# Side-chain substitutions in a minibinder for a type-4 uracil-DNA glycosylase

The target is a type-4 uracil-DNA glycosylase from Dethiosulfovibrio.

Target sequence: MSWSKLREAVGTCRGCSLWETRNNAVFGEGPEDSPVLLVGEAPGAEEDSTGRPFVGRSGRFLSDLMAEAGLRREDLFISNIVHCRPPGNRNPKKGEIRACLQWLEDIVGLLRPQVVVTVGNVPSQTIIDTKEGISTLRGRFHHGRLGGMDLTIRPIFHPAYLLRNRSREEGSPVSSTLEDLRTLVDFVRNTS

Starting binder sequence: DKDDEYKIRRYKAVVALDPDKEFVKEVGKTFSLEQLEKYRPKFEKIFRKQGLLEYFKEVYAEKQ

All structures and binding effects here are computed, and none is measured.

## Trial 1

True or false: changing the binder's Glu22 to Gln and Glu26 to Arg strengthens binding to the target. False; predicted binding gets weaker.

Both substitutions remove a negative charge from the binder's second helix, and arginine adds a positive one. Neither the starting design nor the variant can be placed reliably on the target, so contacts cannot explain the decline. The starting design remains the incumbent, the best so far.

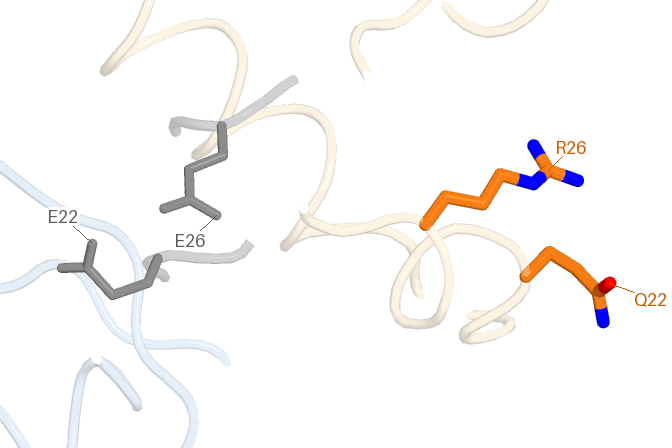
Glu22 to Gln and Glu26 to Arg, with the old binder laid onto the new pose, old side chains gray, new ones orange, and no target residue (blue elsewhere) near enough to draw. Here and below, any dashes link polar atoms that lie close in one sampled model; the text follows the consensus of the predictions, so the two can differ.

## Trial 2

Is it bad news for binding to change Tyr6 to Gln, Arg10 to Ile and Glu26 to His? No, the prediction is good news.

The binder now has a well-defined place on the target. In its first helix, Ile10 rests against target Gln114, Thr152 and Phe187, while Gln6 only grazes Gln114 and Thr191. In its second, His26 lies against target His143. A compact hydrocarbon plausibly suits the surface around Phe187 better than charged arginine, though no single substitution can take the credit. All three enter the new incumbent.

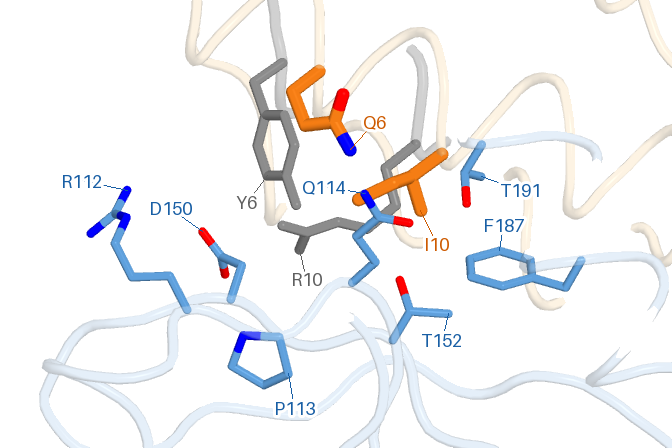
Arg10 to Ile and Tyr6 to Gln, with target residues including Gln114, Thr152, Phe187 and Thr191.

## Trial 3

Compared with the incumbent, does a version with Leu17 to Met and Phe23 to Leu bind better? No, predicted binding declines sharply.

Leu17, in the first helix, nestles against target Phe141, Thr183, Asp186 and Phe187. Phe23, in the second, meets target Phe141 and His142. The variant has no dependable docking position. Both replacements are hydrophobic, which suggests that shape matters too: methionine is more flexible than leucine, and leucine lacks a flat ring. Neither is kept.

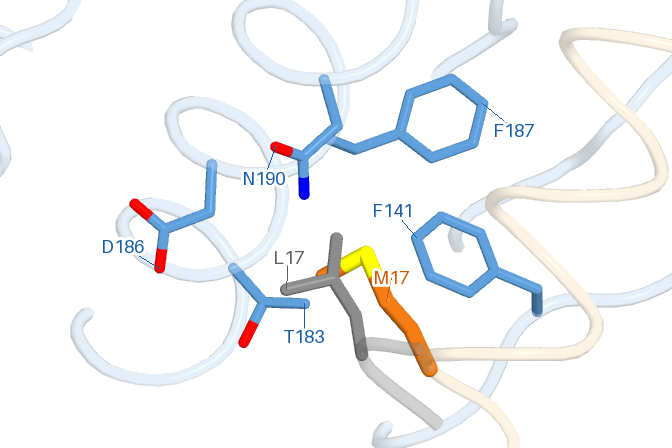
Leu17 to Met, with target Phe141, Thr183, Asp186, Phe187 and Asn190.

## Trial 4

How would Val14 to Ile, Asp18 to Thr and His26 to Glu change the interaction? They are predicted to weaken it greatly.

In the incumbent, Val14 of the first helix touches target Phe141 and Phe187. Asp18, in the following loop, hydrogen-bonds to the backbone of target Phe141, and His26 contacts target His143. With all three altered, the binder's placement becomes uncertain. Extra bulk at 14, a shorter reach at 18 or the missing ring at 26 could each contribute. The incumbent stands.

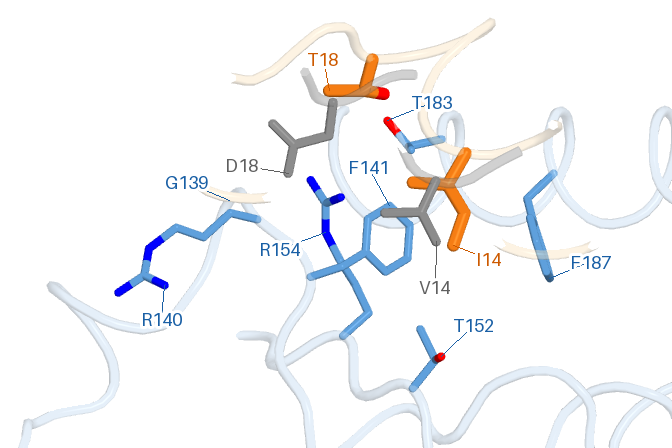
Val14 to Ile and Asp18 to Thr, with target residues including Arg140, Phe141, Arg154 and Phe187.

## Trial 5

Are Ile10 to His and Asp18 to Arg expected to enhance or reduce affinity? They are expected to reduce it substantially.

Histidine puts a polar ring where isoleucine fits against target Gln114, Thr152 and Phe187. Arginine replaces the acid that bonds to the Phe141 backbone and brings positive charge toward target Arg140 and Arg154. Either might explain why no clear binding arrangement emerges, and both are dropped.

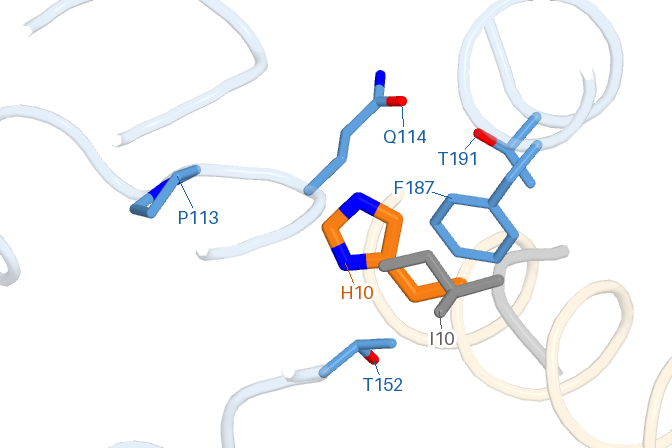
Ile10 to His, with target Pro113, Gln114, Thr152, Phe187 and Thr191.

## Trial 6

True or false: Gln6 to Arg together with Phe23 to Leu strengthens binding. False; computed binding gets much weaker.

Gln6 makes only glancing contact with target Gln114 and Thr191, whereas Phe23 sits against Phe141 and His142. The variant cannot be docked with any certainty. Leu23 has now appeared in two poor variants, making the lost ring a suspect, though Arg6 may also hurt. The incumbent is unchanged.

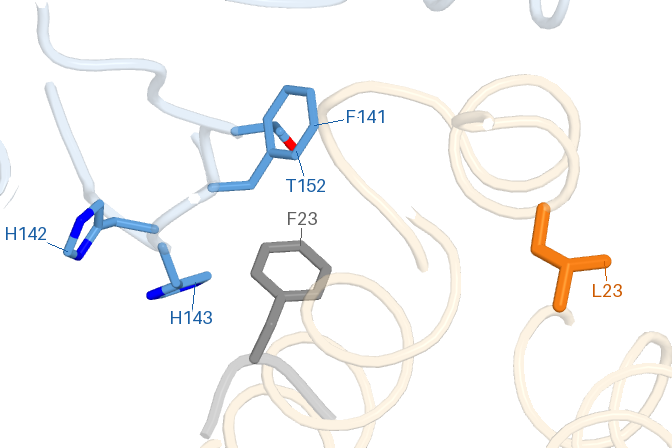
Phe23 to Leu, with the variant laid onto the earlier design's pose beside target Phe141, His142, His143 and Thr152.

## Trial 7

Is the pairing of Phe23 to Leu and Lys29 to His bad news for binding? Yes, it is predicted to be very bad news.

Lys29, in the second helix, merely brushes target His143 and Asp150, so it seems to have little to lose. The model again fails to settle on a position for the binder. Leu23 is never tested alone, but the same result with three different partners points toward a need for the ring against target Phe141. Both substitutions are discarded.

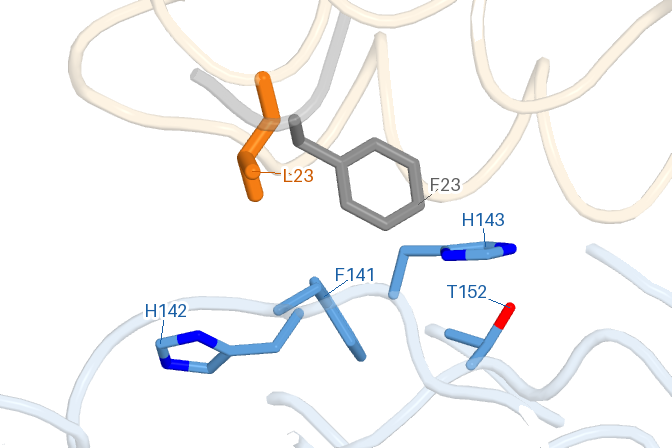
Phe23 to Leu, with target Phe141, His142, His143 and Thr152.

## Trial 8

Does a version with Arg9 to Lys and Asp18 to Asn bind better than the incumbent? No, predicted binding declines.

Arg9, in the first helix, leans on target Thr191, and lysine keeps its charge with a shorter side chain. Asparagine keeps the size of Asp18 but loses its charge, which may weaken the hydrogen bond to the target's Phe141 backbone. Conservative as they look, together they leave the binding geometry unresolved, and neither is carried forward.

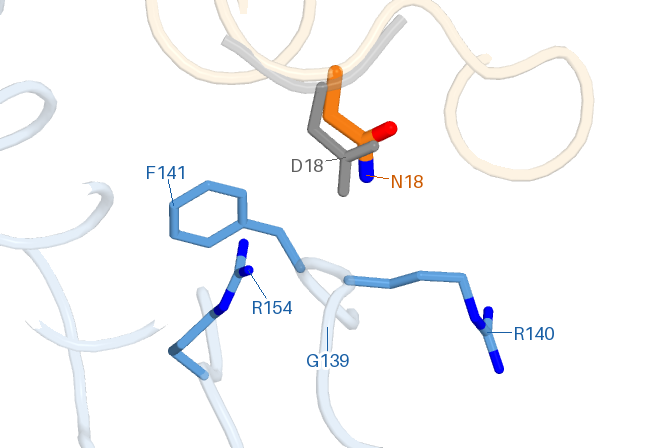
Asp18 to Asn, with target Gly139, Arg140, Phe141 and Arg154.

## Trial 9

How would Phe23 to Tyr change the interaction? In the model, it weakens it greatly.

This substitution adds only a hydroxyl to the ring lying against target Phe141 and His142, yet the binder loses its defined position. A hydroxyl needs room and a hydrogen-bond partner, and in this design it may lack one or the other. That is an inference, since there are no reliable new contacts to inspect. The incumbent keeps Phe23.

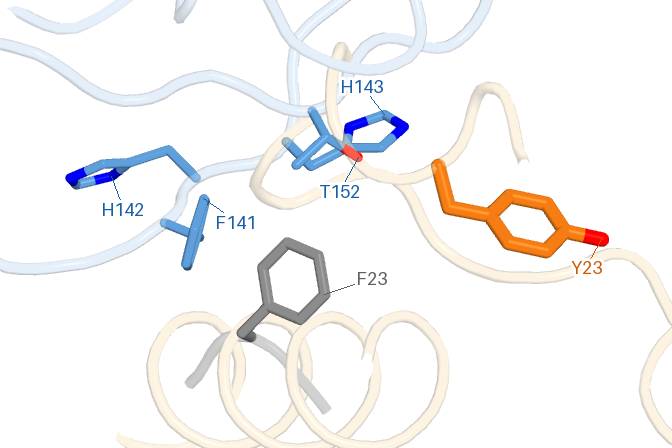
Phe23 to Tyr, with the variant laid onto the earlier design's pose beside target Phe141, His142, His143 and Thr152.

## Trial 10

Should Gln6 to Tyr and Phe23 to Arg enhance or reduce affinity? They are expected to reduce it considerably.

Position 6 regains its starting residue, bulkier than the glutamine that skims target Gln114 and Thr191. Position 23 trades its ring for a flexible, charged chain, probably a poor partner for target Phe141. No trustworthy complex results, and the two effects cannot be separated. The incumbent holds.

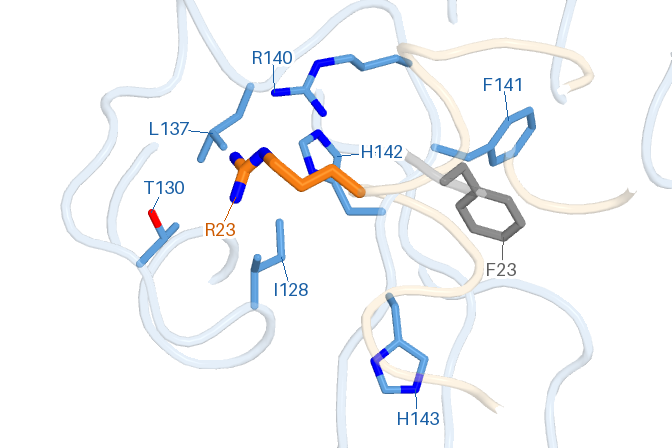
Phe23 to Arg, with the variant laid onto the earlier design's pose near target residues including Arg140, Phe141, His142 and His143.

## Trial 11

True or false: Asp18 to Phe strengthens binding. False; predicted binding gets far weaker.

Phenylalanine's side chain cannot make the hydrogen bond that Asp18 forms with the target's Phe141 backbone, and the variant's placement is unreliable. Because this substitution comes alone, the loss belongs to position 18. The spot, close to target Arg140 and Arg154, appears to favor an acid over a bulky hydrophobic ring. Asp18 stays.

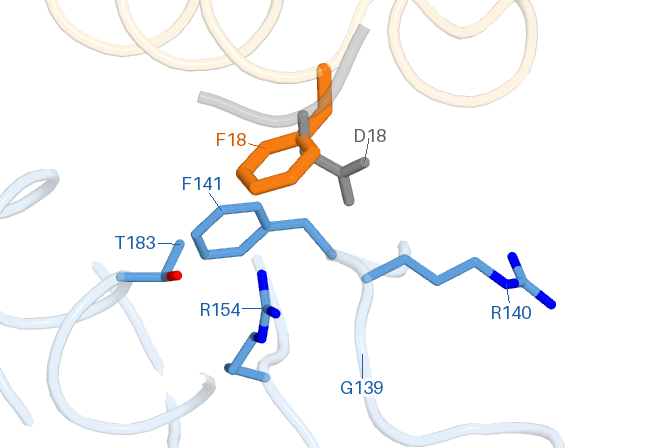
Asp18 to Phe, with target Gly139, Arg140, Phe141, Arg154 and Thr183.

## Trial 12

Are Asp18 to Glu and Thr30 to Val bad news for binding? No, they are predicted to be good news.

Glu18 retains the hydrogen bond to the target's Phe141 backbone. Longer by one carbon, it also lies along Arg140 and Phe141 and forms a salt bridge with Arg154. Val30, in the second helix, rests on target Asp150 as threonine did. The new contacts make Glu18 the likelier source of the gain, although the pair is tested together. Both join the incumbent.

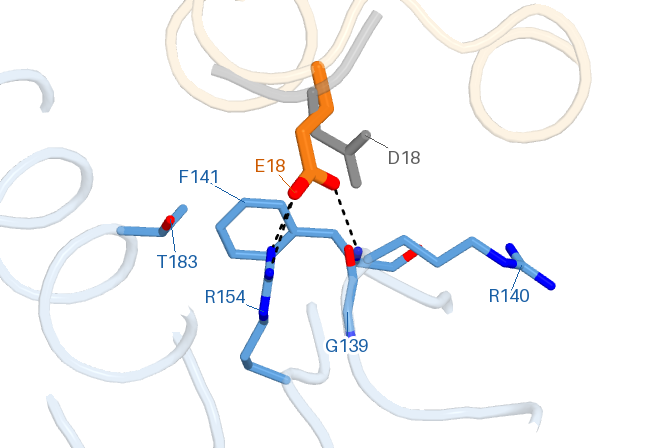
Asp18 to Glu, with target Gly139, Arg140, Phe141, Arg154 and Thr183.

## Trial 13

Does the Val30 to Asn version improve on the incumbent? No, computed binding declines.

Asn30 keeps the contact with target Asp150 and adds a hydrogen bond to His143, so the contacts alone do not explain the result. Perhaps the bond fails to repay the cost of stripping water from the amide, or asparagine suits the helix less well. An extra hydrogen bond need not make a better design, and Val30 is retained.

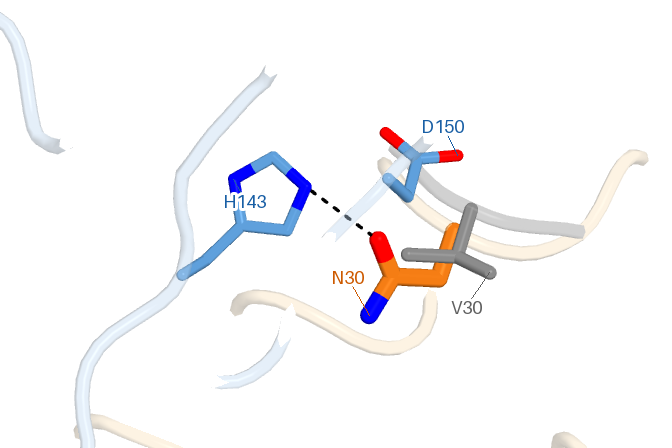
Val30 to Asn, with target His143 and Asp150.

## Trial 14

How would Phe23 to Tyr change the interaction in the present incumbent? It is predicted to strengthen it.

Tyr23 still presses against target Phe141. It gives up the contact with His142 but gains a hydrogen bond to the Phe141 backbone. The same substitution fares very poorly in trial 9, and the backgrounds differ only by Glu18 and Val30. These may seat the binder so that the hydroxyl can reach its partner. A substitution's value can thus depend on its neighbors. Tyr23 is carried forward.

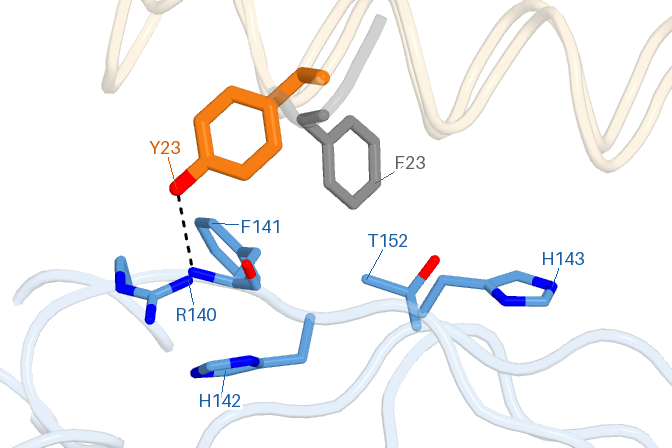
Phe23 to Tyr, with target Arg140, Phe141, His142, His143 and Thr152.

## Trial 15

Is Gln6 to Trp expected to be affinity-enhancing or affinity-reducing? It is expected to be strongly reducing.

Gln6 now just grazes target Gln114, yet tryptophan here leaves the binder without a convincing place on the target. Its large, rigid ring system may crowd this edge of the interface. That would fit the poor variants carrying Arg6 or Tyr6, although those contain other changes. Gln6 remains.

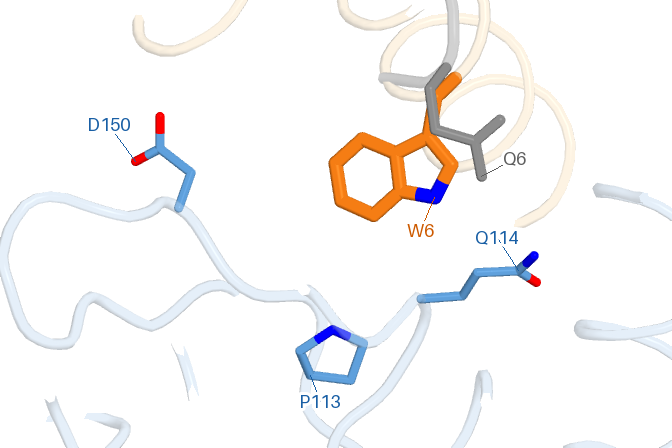
Gln6 to Trp, with target Pro113, Gln114 and Asp150.

## Trial 16

True or false: Glu18 to Asp combined with Lys29 to Arg strengthens binding. False; modelled binding gets much weaker.

Glu18 contacts target Phe141 and pairs with Arg154, while the shorter Asp18 loses both interactions and only brushes Arg140. Arg29, like lysine, hardly meets target His143. Tyr23 gains contact with His143, but binder Ile10, Ala13 and Val30 lose contact with target Thr152, Asn190 and Asp150, respectively. Shortening the acid probably unsettles the wider interface, though Arg29 may contribute. The incumbent is kept.

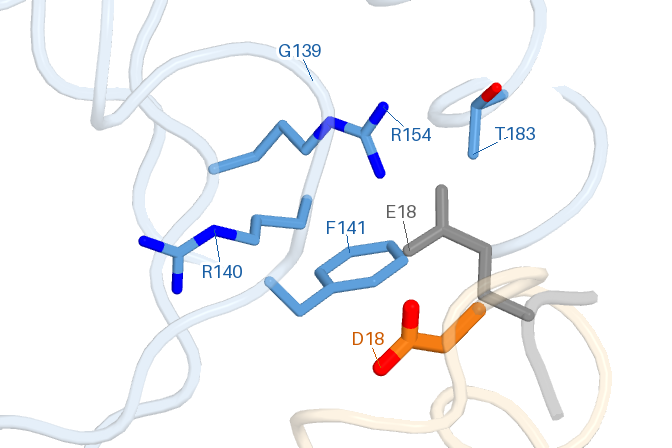
Glu18 to Asp, with target Gly139, Arg140, Phe141, Arg154 and Thr183.

## Trial 17

Is it bad news for binding to change Val14 to Met and Tyr55 to Glu? No, the computed result is good news.

Met14 keeps valine's contacts with target Phe141 and Phe187 and extends to Thr152, plausibly filling space that a short, branched side chain cannot. Binder Lys29 also settles against target His143, while Arg9 leaves Thr191. Position 55, in the fourth helix, makes no lasting target contact before or after. Met14 is therefore the likelier contributor, though an indirect effect of Glu55 remains possible. Both are kept.

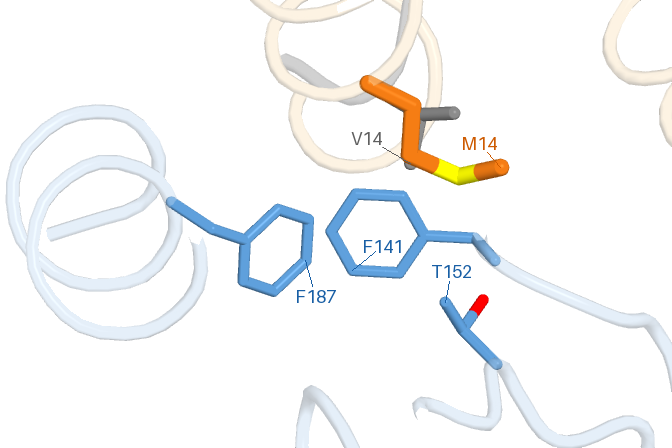
Val14 to Met, with target Phe141, Thr152 and Phe187.

## What the predictions favor for this target

The incumbent after trial 17 is the best design overall, with a confidently modelled interface and far better predicted binding than the start. It carries Gln6, Ile10, Met14, Glu18, Tyr23, His26, Val30 and Glu55.

Final binder sequence: DKDDEQKIRIYKAMVALEPDKEYVKHVGKVFSLEQLEKYRPKFEKIFRKQGLLEEFKEVYAEKQ

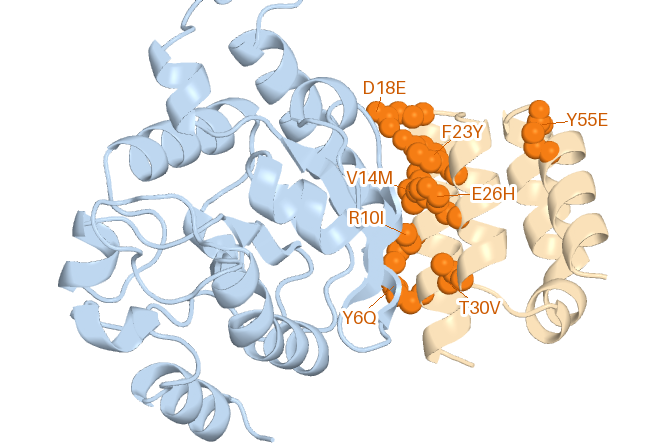
The whole final complex, with the target pale blue, the binder pale orange and side chains that differ from the start as orange spheres.

The predictions favor a hydrophobic first helix over the target's Phe141, Thr152 and Phe187. Binder Ile10, Ala13, Met14 and Leu17 supply this face and all contact Phe187. At the same helix's start, Asp3 forms a salt bridge with target Arg112, though it is never varied.

Binder position 18 does best with an acid long enough to reach target Arg154. Position 23 prefers an aromatic ring against target Phe141, with tyrosine adding a backbone hydrogen bond in the design that has Glu18 and Val30. Further along, the ring of His26 meets target His142 and His143, Lys29 lies against His143, and the small, nonpolar Val30 rests on Asp150.

The clearest things to avoid, from single substitutions, are Trp6, Phe18, Asn30, and Tyr23 in the design with Asp18 and Thr30. Combined substitutions also caution against a polar ring at 10, a shorter, neutral or positive side chain at 18, and any loss of the aromatic ring at 23.